User: The surface to be bound on FliT, a flagellar protein from Metabacillus, has an unusual landmark: a phenylalanine that follows two prolines in a loop, between helices. The binder is a nanobody. These are the two chains.
Target, FliT: MSAVKQAYELTEKLIELTNQSITIEDRDQRIEQITELLSKRDDLLSDIKPPFSEEENQLGKQMAIWNEQILSKFIELKKQIQMDLTQLKKTKATSNQYLDPYNLTNTDGMFYDKRK
Starting nanobody: EVQLVESGGGLVQPGGSLRLSCAASGVTSNPLLLGWFRQAPGKGREFVATHNLLGLRGRTNYADSVKGRFTISRDNAGNSVYLQMNSLRAEDTAVYYCLFWLPDDDDDSDEYYYWGQGTQVTVSS

A model of the two together, with the target as the first chain:
């Protein structure tokens, strides 16, 4: 089976995972599943070389469409996790004694975006 | 219409360096793969380097004969791909072609990937 067809099958699994509804309880597991499939597909990329058959070009067309959707959803899921983590830290700081918000935002690696 | 233009070829002594550029125009979709191929006189077109774009960060691959000496790179802002060629040898003498694989292009043709016209690299002492 060609590397293009193997990559297509992994991409098909990825689009299925990204289209499934996700609860807060399932979200970390879903991210892990998507990450694992992306890694498996990345391992095939060294074997994807021209020339491409007509079948491989048709599979590539579908992969390009799905890949954009997959990456967009993956970015959105990671953004949702980041927003929830920010809210959790805010709730925990209120419960456990208030921390200086500037110290929390400046020293927490998750919220340390201005230095990177 | 997709058009690819290579540049940066020339005459260089063994051990020298060149940087090839490939500028794409008319591209309406994201490519899945970018690459460099070469053709020496009397030989077929041979793989040199590819940059595959399906992954989050992409992946580069090199022919064994150029690994460690050549580096493929990309400029996302300009639809350009580059080949840095160091420690050049006489066997690197060839016409170098860039390739874009654009299977989601909305062009009327049955073409899914595009080649440039080529740029000559000559390594001679």
């Amino acid at each position: 089976m060609s590397a293009v067809k193997q990559a297509y099958e992994l991409t098909e699994k990825l689009i299925e995972l990204t289209n499934q509804s996700i609860t807060i309880e399932d979200r970390d597991q879903r991210i892990e599943q998507i990450t694992e499939l992306l890694s498996k597909r990345d391992d095939l990329l060294s074997d994807i070389k021209p020339p491409f058959s007509e079948e491989e070009n048709q599979l590539g067309k579908q992969m390009a469409i799905w890949n954009e959707q997959i990456l967009s959803k993956f970015i959105e899921l990671k953004k949702q996790i980041q927003m929830d983590l920010t809210q959790l830290k805010k709730t925990k700081a209120t419960s456990n004694q208030y921390l200086d918000p500037y110290n929390l935002t400046n020293t927490d690696g998750m919220f340390y975006d201005k230095r990177k | 219409e997709v058009q690819l233009v290579e540049s940066g070829g020339g005459l260089v002594q063994p051990g020298g360096s060149l940087r090839l550029s490939c500028a794409a125009s008319g591209v309406t979709s994201n490519p899945l793969l970018l690459g460099w191929f070469r053709q020496a006189p009397g030989k077929g077109r041979e793989f040199v380097a590819t940059h595959n774009l399906l992954g989050l960060r992409g992946r580069t691959n090199y022919a064994d004969s150029v690994k460690g000496r050549f580096t493929i790179s990309r400029d996302n802002a300009g639809n350009s791909v580059y080949l840095q060629m160091n420690s050049l040898r006489a066997e690197d003498t060839a016409v170098y072609y860039c390739l874009f694989w654009l299977p989601d292009d909305d062009d009327d043709s049955d073409e899914y990937y595009y080649w440039g016209q080529g740029t000559q690299v000559t390594v001679s002492s």
What does the nanobody meet there?

Expert: The landmark is the target's F52, after P50 and P51. Around it, helices offer greasy patches (L38, L45, M63, A64) and charged or polar residues (R41, D42, N57, K61, N67, E68). In the starting nanobody, W101 in CDR3 packs on the target's V4, F52 and G60 and hydrogen-bonds to N57, while L54 in CDR2 lies among R41, L45, M63 and N67. All of this is computed, not measured: a model generated the interfaces, and the effects on binding are predictions from scoring them.

User: Start with L32I/R59K, one mutation in CDR1 and one in CDR2. What do those residues do, and how does the variant fare?

Expert: L32 packs on the target's G60 and A64. R59 packs on L45, and its side chain hydrogen-bonds to the backbone of D42. The variant scores level with the parent, which stays the starting design. I32 keeps both contacts, but K59 only skims D42, D43 and L45, the pose shifts, and the binder's L56 loses L38. Lysine keeps arginine's positive charge, which may be why the weaker contact costs so little.

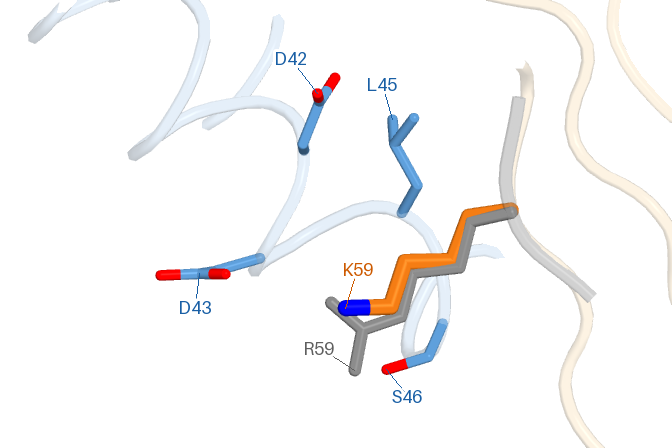
R59K in CDR2, with the old side chain in gray, the new one in orange and the target's D42, D43, L45 and S46 in blue. Throughout, dashed lines are the polar contacts of just the one model drawn; the description keeps to bonds found in a majority of the models.

User: Now L54F/L56R/W101L, again on the starting design?

Expert: L54 packs on the target's R41, L45, M63 and N67, and its backbone hydrogen-bonds to R41 and N67. L56 sits on L38, L71 and F74, and W101 on V4, F52 and G60, with its hydrogen bond to N57. Computed binding goes down, and the parent is unchanged. The model finds no dependable placement for the variant, so there are no new contacts to read. R56 would set a charge against a greasy patch, and L101 would give up an aromatic ring; either could hurt, but the three mutations can't be separated.

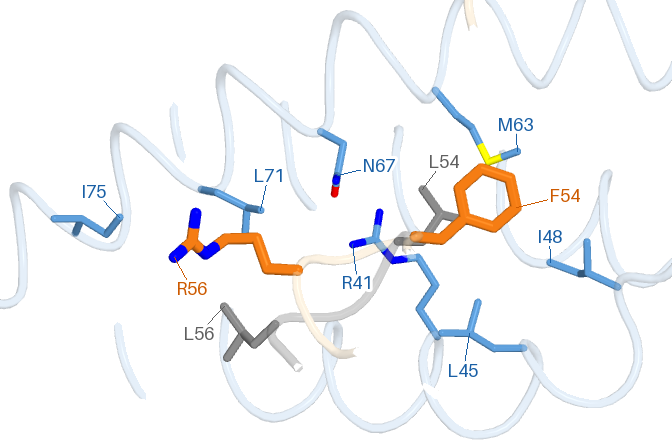
L54F and L56R laid onto the earlier pose, near the target's R41, L45, M63, N67 and L71.

User: What about L54R/G55A/D104T?

Expert: L54 has the contacts just described. Its neighbor G55 lies close to the target's R41, D42 and L45 without gripping them, and D104 in CDR3 is similarly loose beside K61, A64 and I65. This variant scores below the parent, which stays put. Once more the predicted placement can't be trusted. R54 would bring a positive charge toward the target's R41, a plausible source of repulsion, though the other two mutations may share the blame.

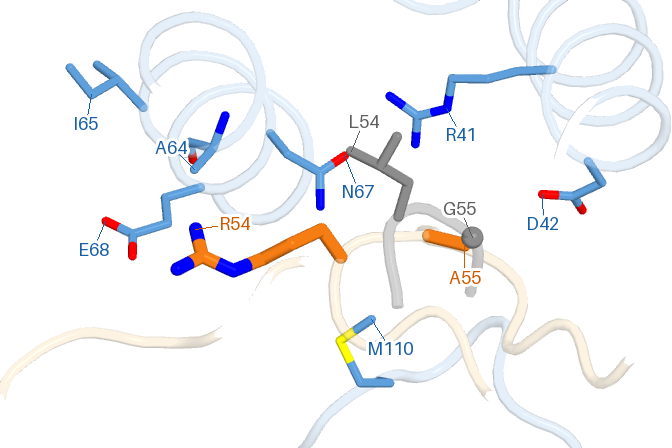
L54R and G55A in CDR2, near the target's R41, D42, A64 and N67.

User: And a single mutation in CDR1, L33P?

Expert: L33 is near the target's I48, P50 and F52, but only loosely. With proline there, computed binding goes down, and the parent is kept. No reliable pose emerges, so the contacts can't explain the drop. Proline is more rigid than leucine and may disturb the loop.

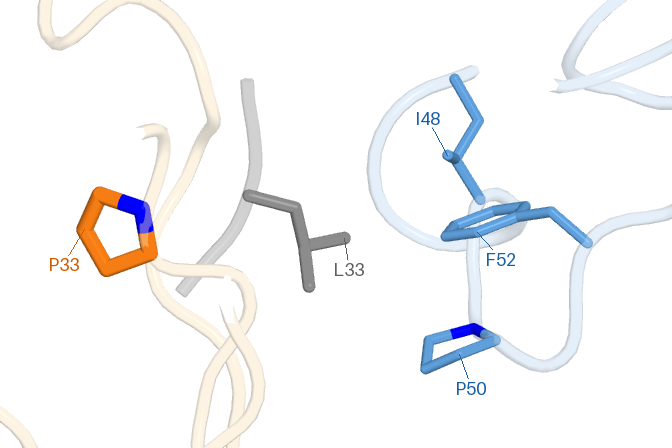
L33P laid onto the earlier pose, beside the target's I48, P50 and F52.

User: L32N/L54N/D104S puts polar side chains at two leucine positions. How does it do?

Expert: L32 covers the target's G60 and A64, L54 fills its place among R41, L45, M63 and N67, and D104 hovers near K61. The variant scores below the parent, so nothing is carried forward. Its position on the target is left unsettled. Asparagine is more polar than leucine and a poorer match for A64, L45 and M63, which probably matters, but D104S came along too.

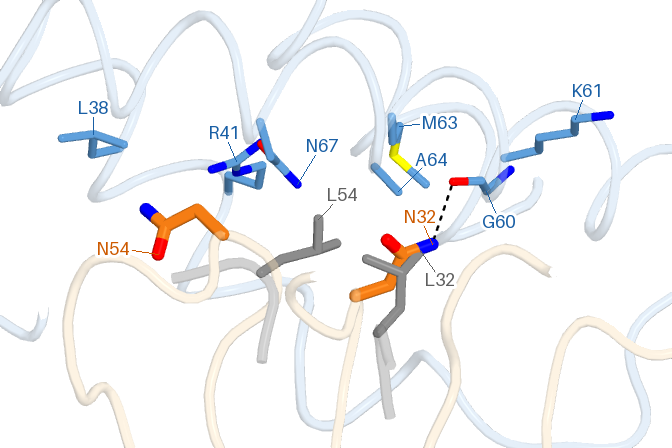
L32N and L54N, near the target's R41, G60, M63, A64 and N67.

User: G55R puts a long, charged side chain where there was none. What happens?

Expert: G55 only grazes the target's R41, D42 and L45. The variant scores about level, and the parent remains the starting design. R55 does find partners: it forms salt bridges with the target's D42 and D108 and packs on L45 and D108. Meanwhile, the binder's L56 loses its packing on L38 and F74. The new charge pairing may be offset by that lost greasy contact.

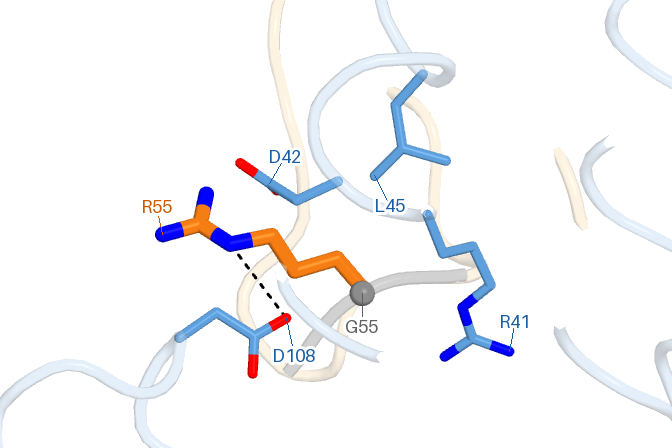
G55R in CDR2, near the target's R41, D42, L45 and D108.

User: Over to CDR3, with L102P. What was L102 doing?

Expert: L102 has no steady contact with the target. Computed binding goes up with proline, and L102P is carried forward in the new parent. P102 packs on the target's G60 and K61. The pose shifts as well: L32 gains M63 and L33 now packs on F52, while L54 gives up M63. The extra nonpolar contact is a likely reason, though the shift makes it hard to credit any one contact.

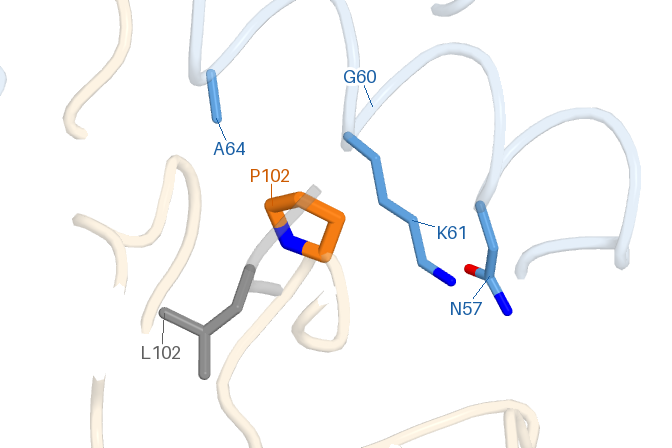
L102P in CDR3, near the target's N57, G60, K61 and A64.

User: On that parent, take S109D/Y113E, which adds two acids to CDR3.

Expert: Neither S109 nor Y113 holds a steady contact with the target in this parent. The variant scores above it, so both mutations join L102P in the new parent. D109 and E113 don't touch the target steadily either. The pose shifts, and the binder's F37 now packs on the target's P50. That one contact hardly accounts for the gain. Negative charge near the target's K61 might help from a distance, but that is a guess, and the two acids were never tried apart.

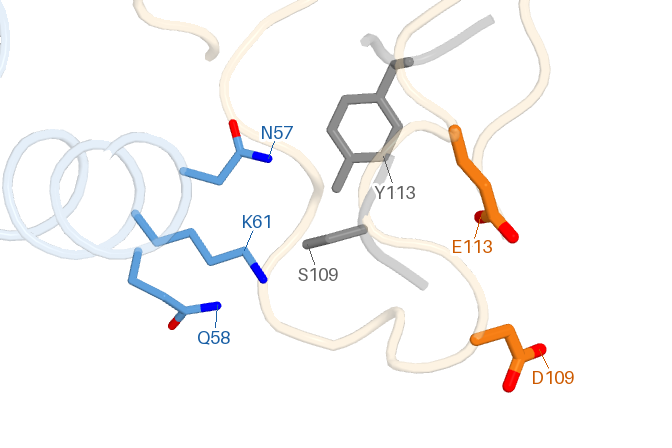
S109D and Y113E in CDR3, near the target's N57, Q58 and K61.

User: Next is L33G/L99F, back at the proline and phenylalanine loop.

Expert: In this parent L33 packs on the target's F52 and L99 on P50. Computed binding goes down, and the parent stands. G33 has no steady contact, while F99 still packs on P50 and L54 gains M63. Glycine has no side chain to cover F52, so L33G is the likelier culprit, although L99F isn't cleared.

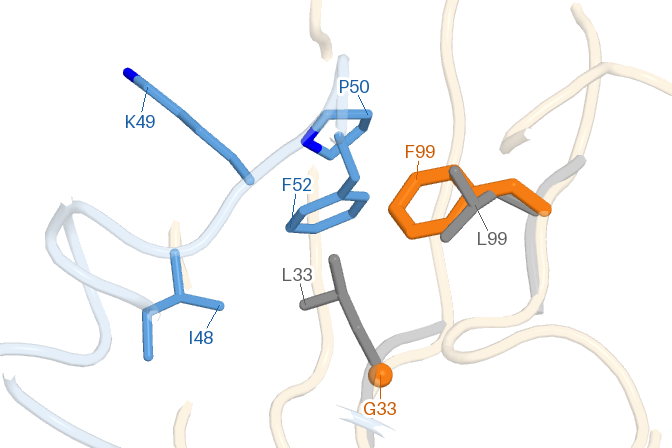
L33G and L99F, near the target's I48, K49, P50 and F52.

User: L54F returns, this time with D105Y. What changes?

Expert: L54 packs on the target's R41, L45 and N67 and makes backbone hydrogen bonds to R41 and N67; D105 packs on K61. The variant scores level with the parent, which is kept. F54 retains both backbone bonds and packs on R41, L45, I48 and M63. Y105 still packs on K61, L32 gains N67, and E113 hydrogen-bonds to N57. This spot seems to accept a larger greasy side chain, which makes L54F a weaker suspect in the earlier triple variant.

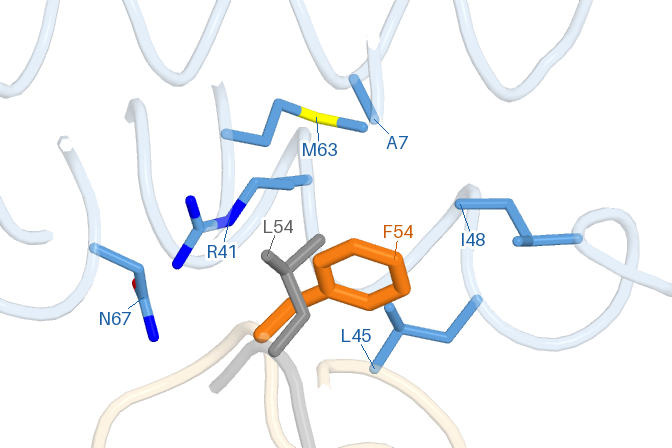
L54F in CDR2, near the target's R41, L45, I48, M63 and N67.

User: And L32I by itself?

Expert: L32 now packs on the target's G60, M63 and A64. There is no real change in score, and the parent stays as it is. I32 keeps all three contacts; the only loss is the binder's P103 letting go of K61. Isoleucine and leucine are equally greasy and much the same size, which fits the result.

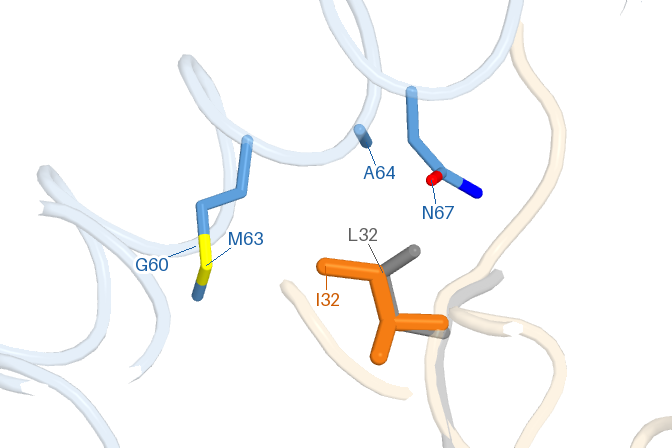
L32I in CDR1, near the target's G60, M63, A64 and N67.

User: Try N30K/L34Q/L53R, two mutations in CDR1 and one in CDR2.

Expert: N30 lies loosely by the target's A64 and E68, L53 loosely by N67, and L34 has no steady contact. The variant scores above the parent, and all three mutations are carried forward with L102P, S109D and Y113E. K30 packs on E68 and forms a salt bridge with it. R53 makes a backbone hydrogen bond to N67, in place of the one L54 had, and Q34 still touches nothing steadily. The opposite charges of K30 and E68 offer the plainest reason, but the trial doesn't isolate them.

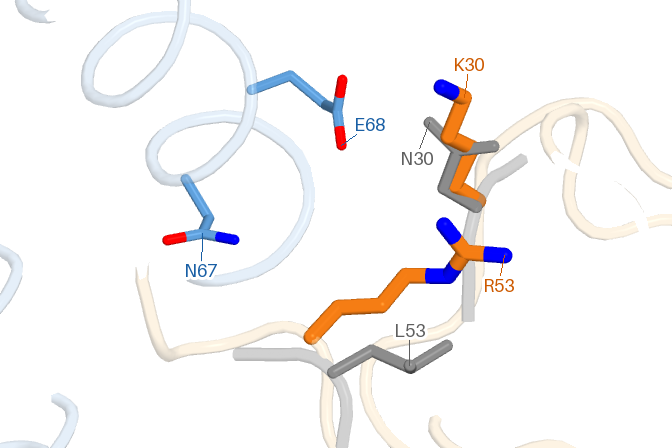
N30K and L53R, near the target's N67 and E68.

User: On the new parent, what does L33V/L56N/R57S do?

Expert: L33 packs on the target's F52 and L56 on L38, while R57's side chain hydrogen-bonds to the backbone of F111. This variant scores below the parent, which is retained. V33 comes only near I48, N56 keeps L38, and S57 has no steady contact. The binder's Y112 gains contacts with E54 and Q58, evidently not enough to compensate. Valine is smaller than leucine, which may explain the loss of F52, but the drop belongs to three mutations together.

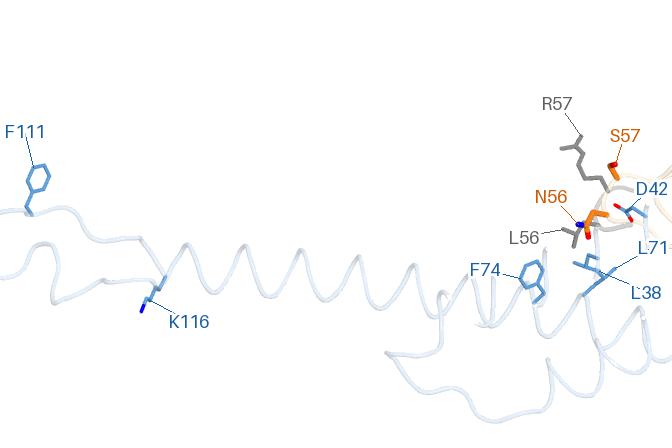
L56N and R57S in CDR2, near the target's L38, L71, F74 and F111.

User: K30N/R53L/P102L restores three of the original residues. What does that show?

Expert: K30 has its salt bridge with the target's E68, R53 its backbone hydrogen bond to N67, and P102 its packing on G60 and K61. Computed binding goes down, so the parent keeps all three. N30 and L53 fall back to loose contact, and L102 has none that lasts. The pose shifts: L54 regains M63 and N67 and F47 gains K49, but L32 loses M63, P103 loses N57, and Y114 loses its hydrogen bond to the backbone of F52. Losing the charge pair with E68 probably contributes, alongside the rest.

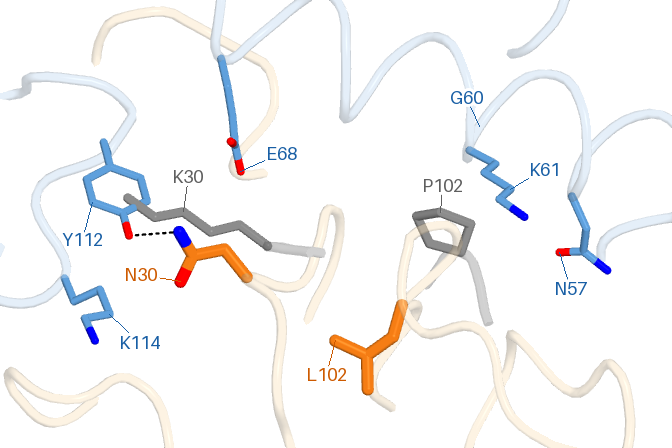
K30N and P102L, near the target's N57, G60, K61 and E68.

User: Then L54S/D105E?

Expert: L54 packs on the target's R41 and L45 and has a backbone hydrogen bond to R41. D105 packs on K61 and forms a salt bridge with it. The variant scores far below the parent, which is unchanged, and the model can't place it with any confidence. Serine is small and polar where leucine was filling greasy space, whereas glutamate keeps aspartate's charge. That points toward L54S, without proving it.

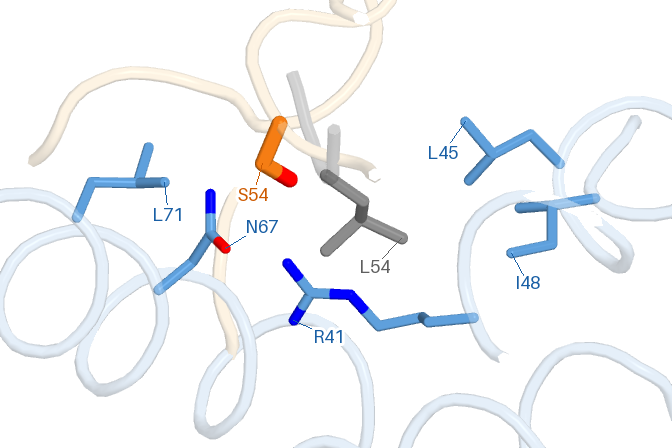
L54S laid onto the earlier pose, near the target's R41, L45, I48 and N67.

User: What about R53H/Y114F?

Expert: R53 makes its backbone hydrogen bond to the target's N67. Y114 packs on F52 and N57, and its side chain hydrogen-bonds to the backbone of F52. Computed binding goes down by a large margin, and the parent holds. H53 keeps the backbone bond, but F114 has no steady contact, the pose shifts, and K30 no longer packs on E68. Phenylalanine lacks tyrosine's hydroxyl and so can't make that hydrogen bond, a likely part of the loss, though R53H was changed at the same time.

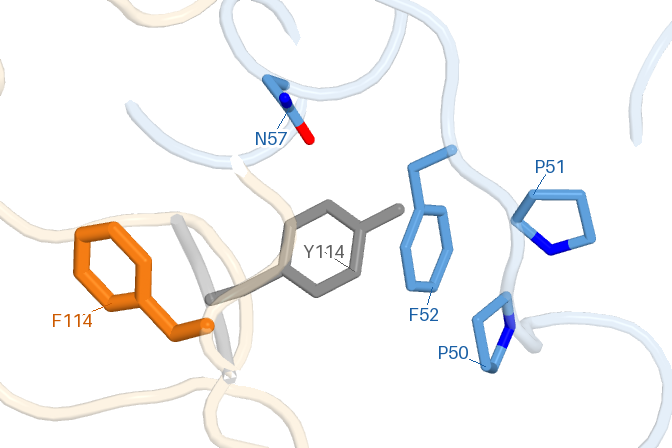
Y114F in CDR3, near the target's P50, P51, F52 and N57.

User: D104N removes a charge from CDR3. Does that matter?

Expert: D104 has a backbone hydrogen bond to the target's K61. The variant scores level, and the parent is kept. N104 makes no steady contact, so even that bond seems dispensable. Nor does the acid's charge appear to be needed here, perhaps because D105 already pairs with K61.

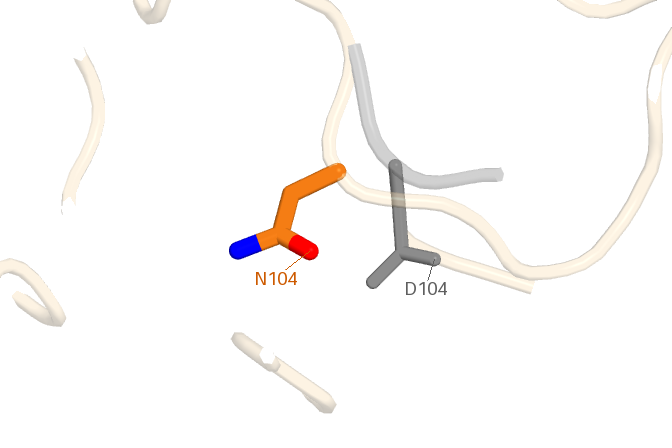
D104N in CDR3, with no target residue close enough to be drawn.

User: And R57S/L99I/P102V?

Expert: R57 holds the backbone of the target's F111, L99 packs on P50, and P102 packs on G60 and K61. Overall the score barely moves, and the parent remains. I99 keeps P50, but S57 and V102 have no steady contacts. The pose shifts: L33 trades F52 for I48, F47 gains K49, and R53 forms a salt bridge with E68, while K30 loses its packing on E68 and L32 loses M63. The new contacts may balance the lost ones.

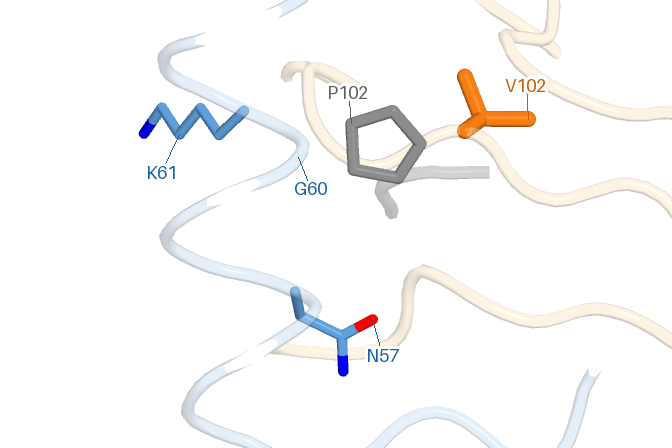
P102V in CDR3, near the target's N57, G60 and K61.

User: So which design is the overall best?

Expert: It is the parent carrying L102P, S109D, Y113E, N30K, L34Q and L53R. It scores far above the starting design, with a confidently predicted interface.
Best design: EVQLVESGGGLVQPGGSLRLSCAASGVTSKPLLQGWFRQAPGKGREFVATHNRLGLRGRTNYADSVKGRFTISRDNAGNSVYLQMNSLRAEDTAVYYCLFWPPDDDDDDDEYEYWGQGTQVTVSS

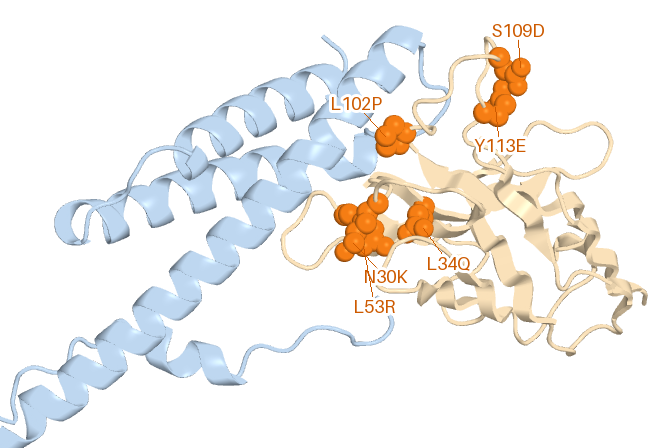
The whole final complex, with the target in pale blue, the binder in pale orange and the side chains that differ from the start as orange spheres.

User: What, then, does this target want from a binder?

Expert: The predictions favor a greasy side chain at position 54, against the target's R41 and L45. Phenylalanine is tolerated there, while every variant with arginine, asparagine or serine scores lower, always alongside other mutations. Position 32 suits leucine or isoleucine over G60 and A64. Position 33 favors leucine near F52: proline alone scores lower, as do the variants containing glycine or valine. At 56, keep leucine by L38, since both variants that replace it fall, though neither isolates it.

Charge should match its surroundings. A lysine at 30 suits E68, and an acid at 105 suits K61, although tyrosine also passes there in one pair. In CDR3, keep W101 and Y114 as aromatic residues that can also hydrogen-bond, around F52 and N57; the evidence for each is a single combined variant. Proline at 102 helps on its own, yet valine is tolerated in a combination that shifts the pose. The acids at 109 and 113 help as a pair, for reasons the contacts don't show.

Other positions are more forgiving. G55R, D104N and, in combination, R57S and L99I leave the score about level. What to avoid is a polar or charged side chain at 54, or proline at 33. A new contact is no guarantee either: G55R gains two salt bridges and no predicted advantage.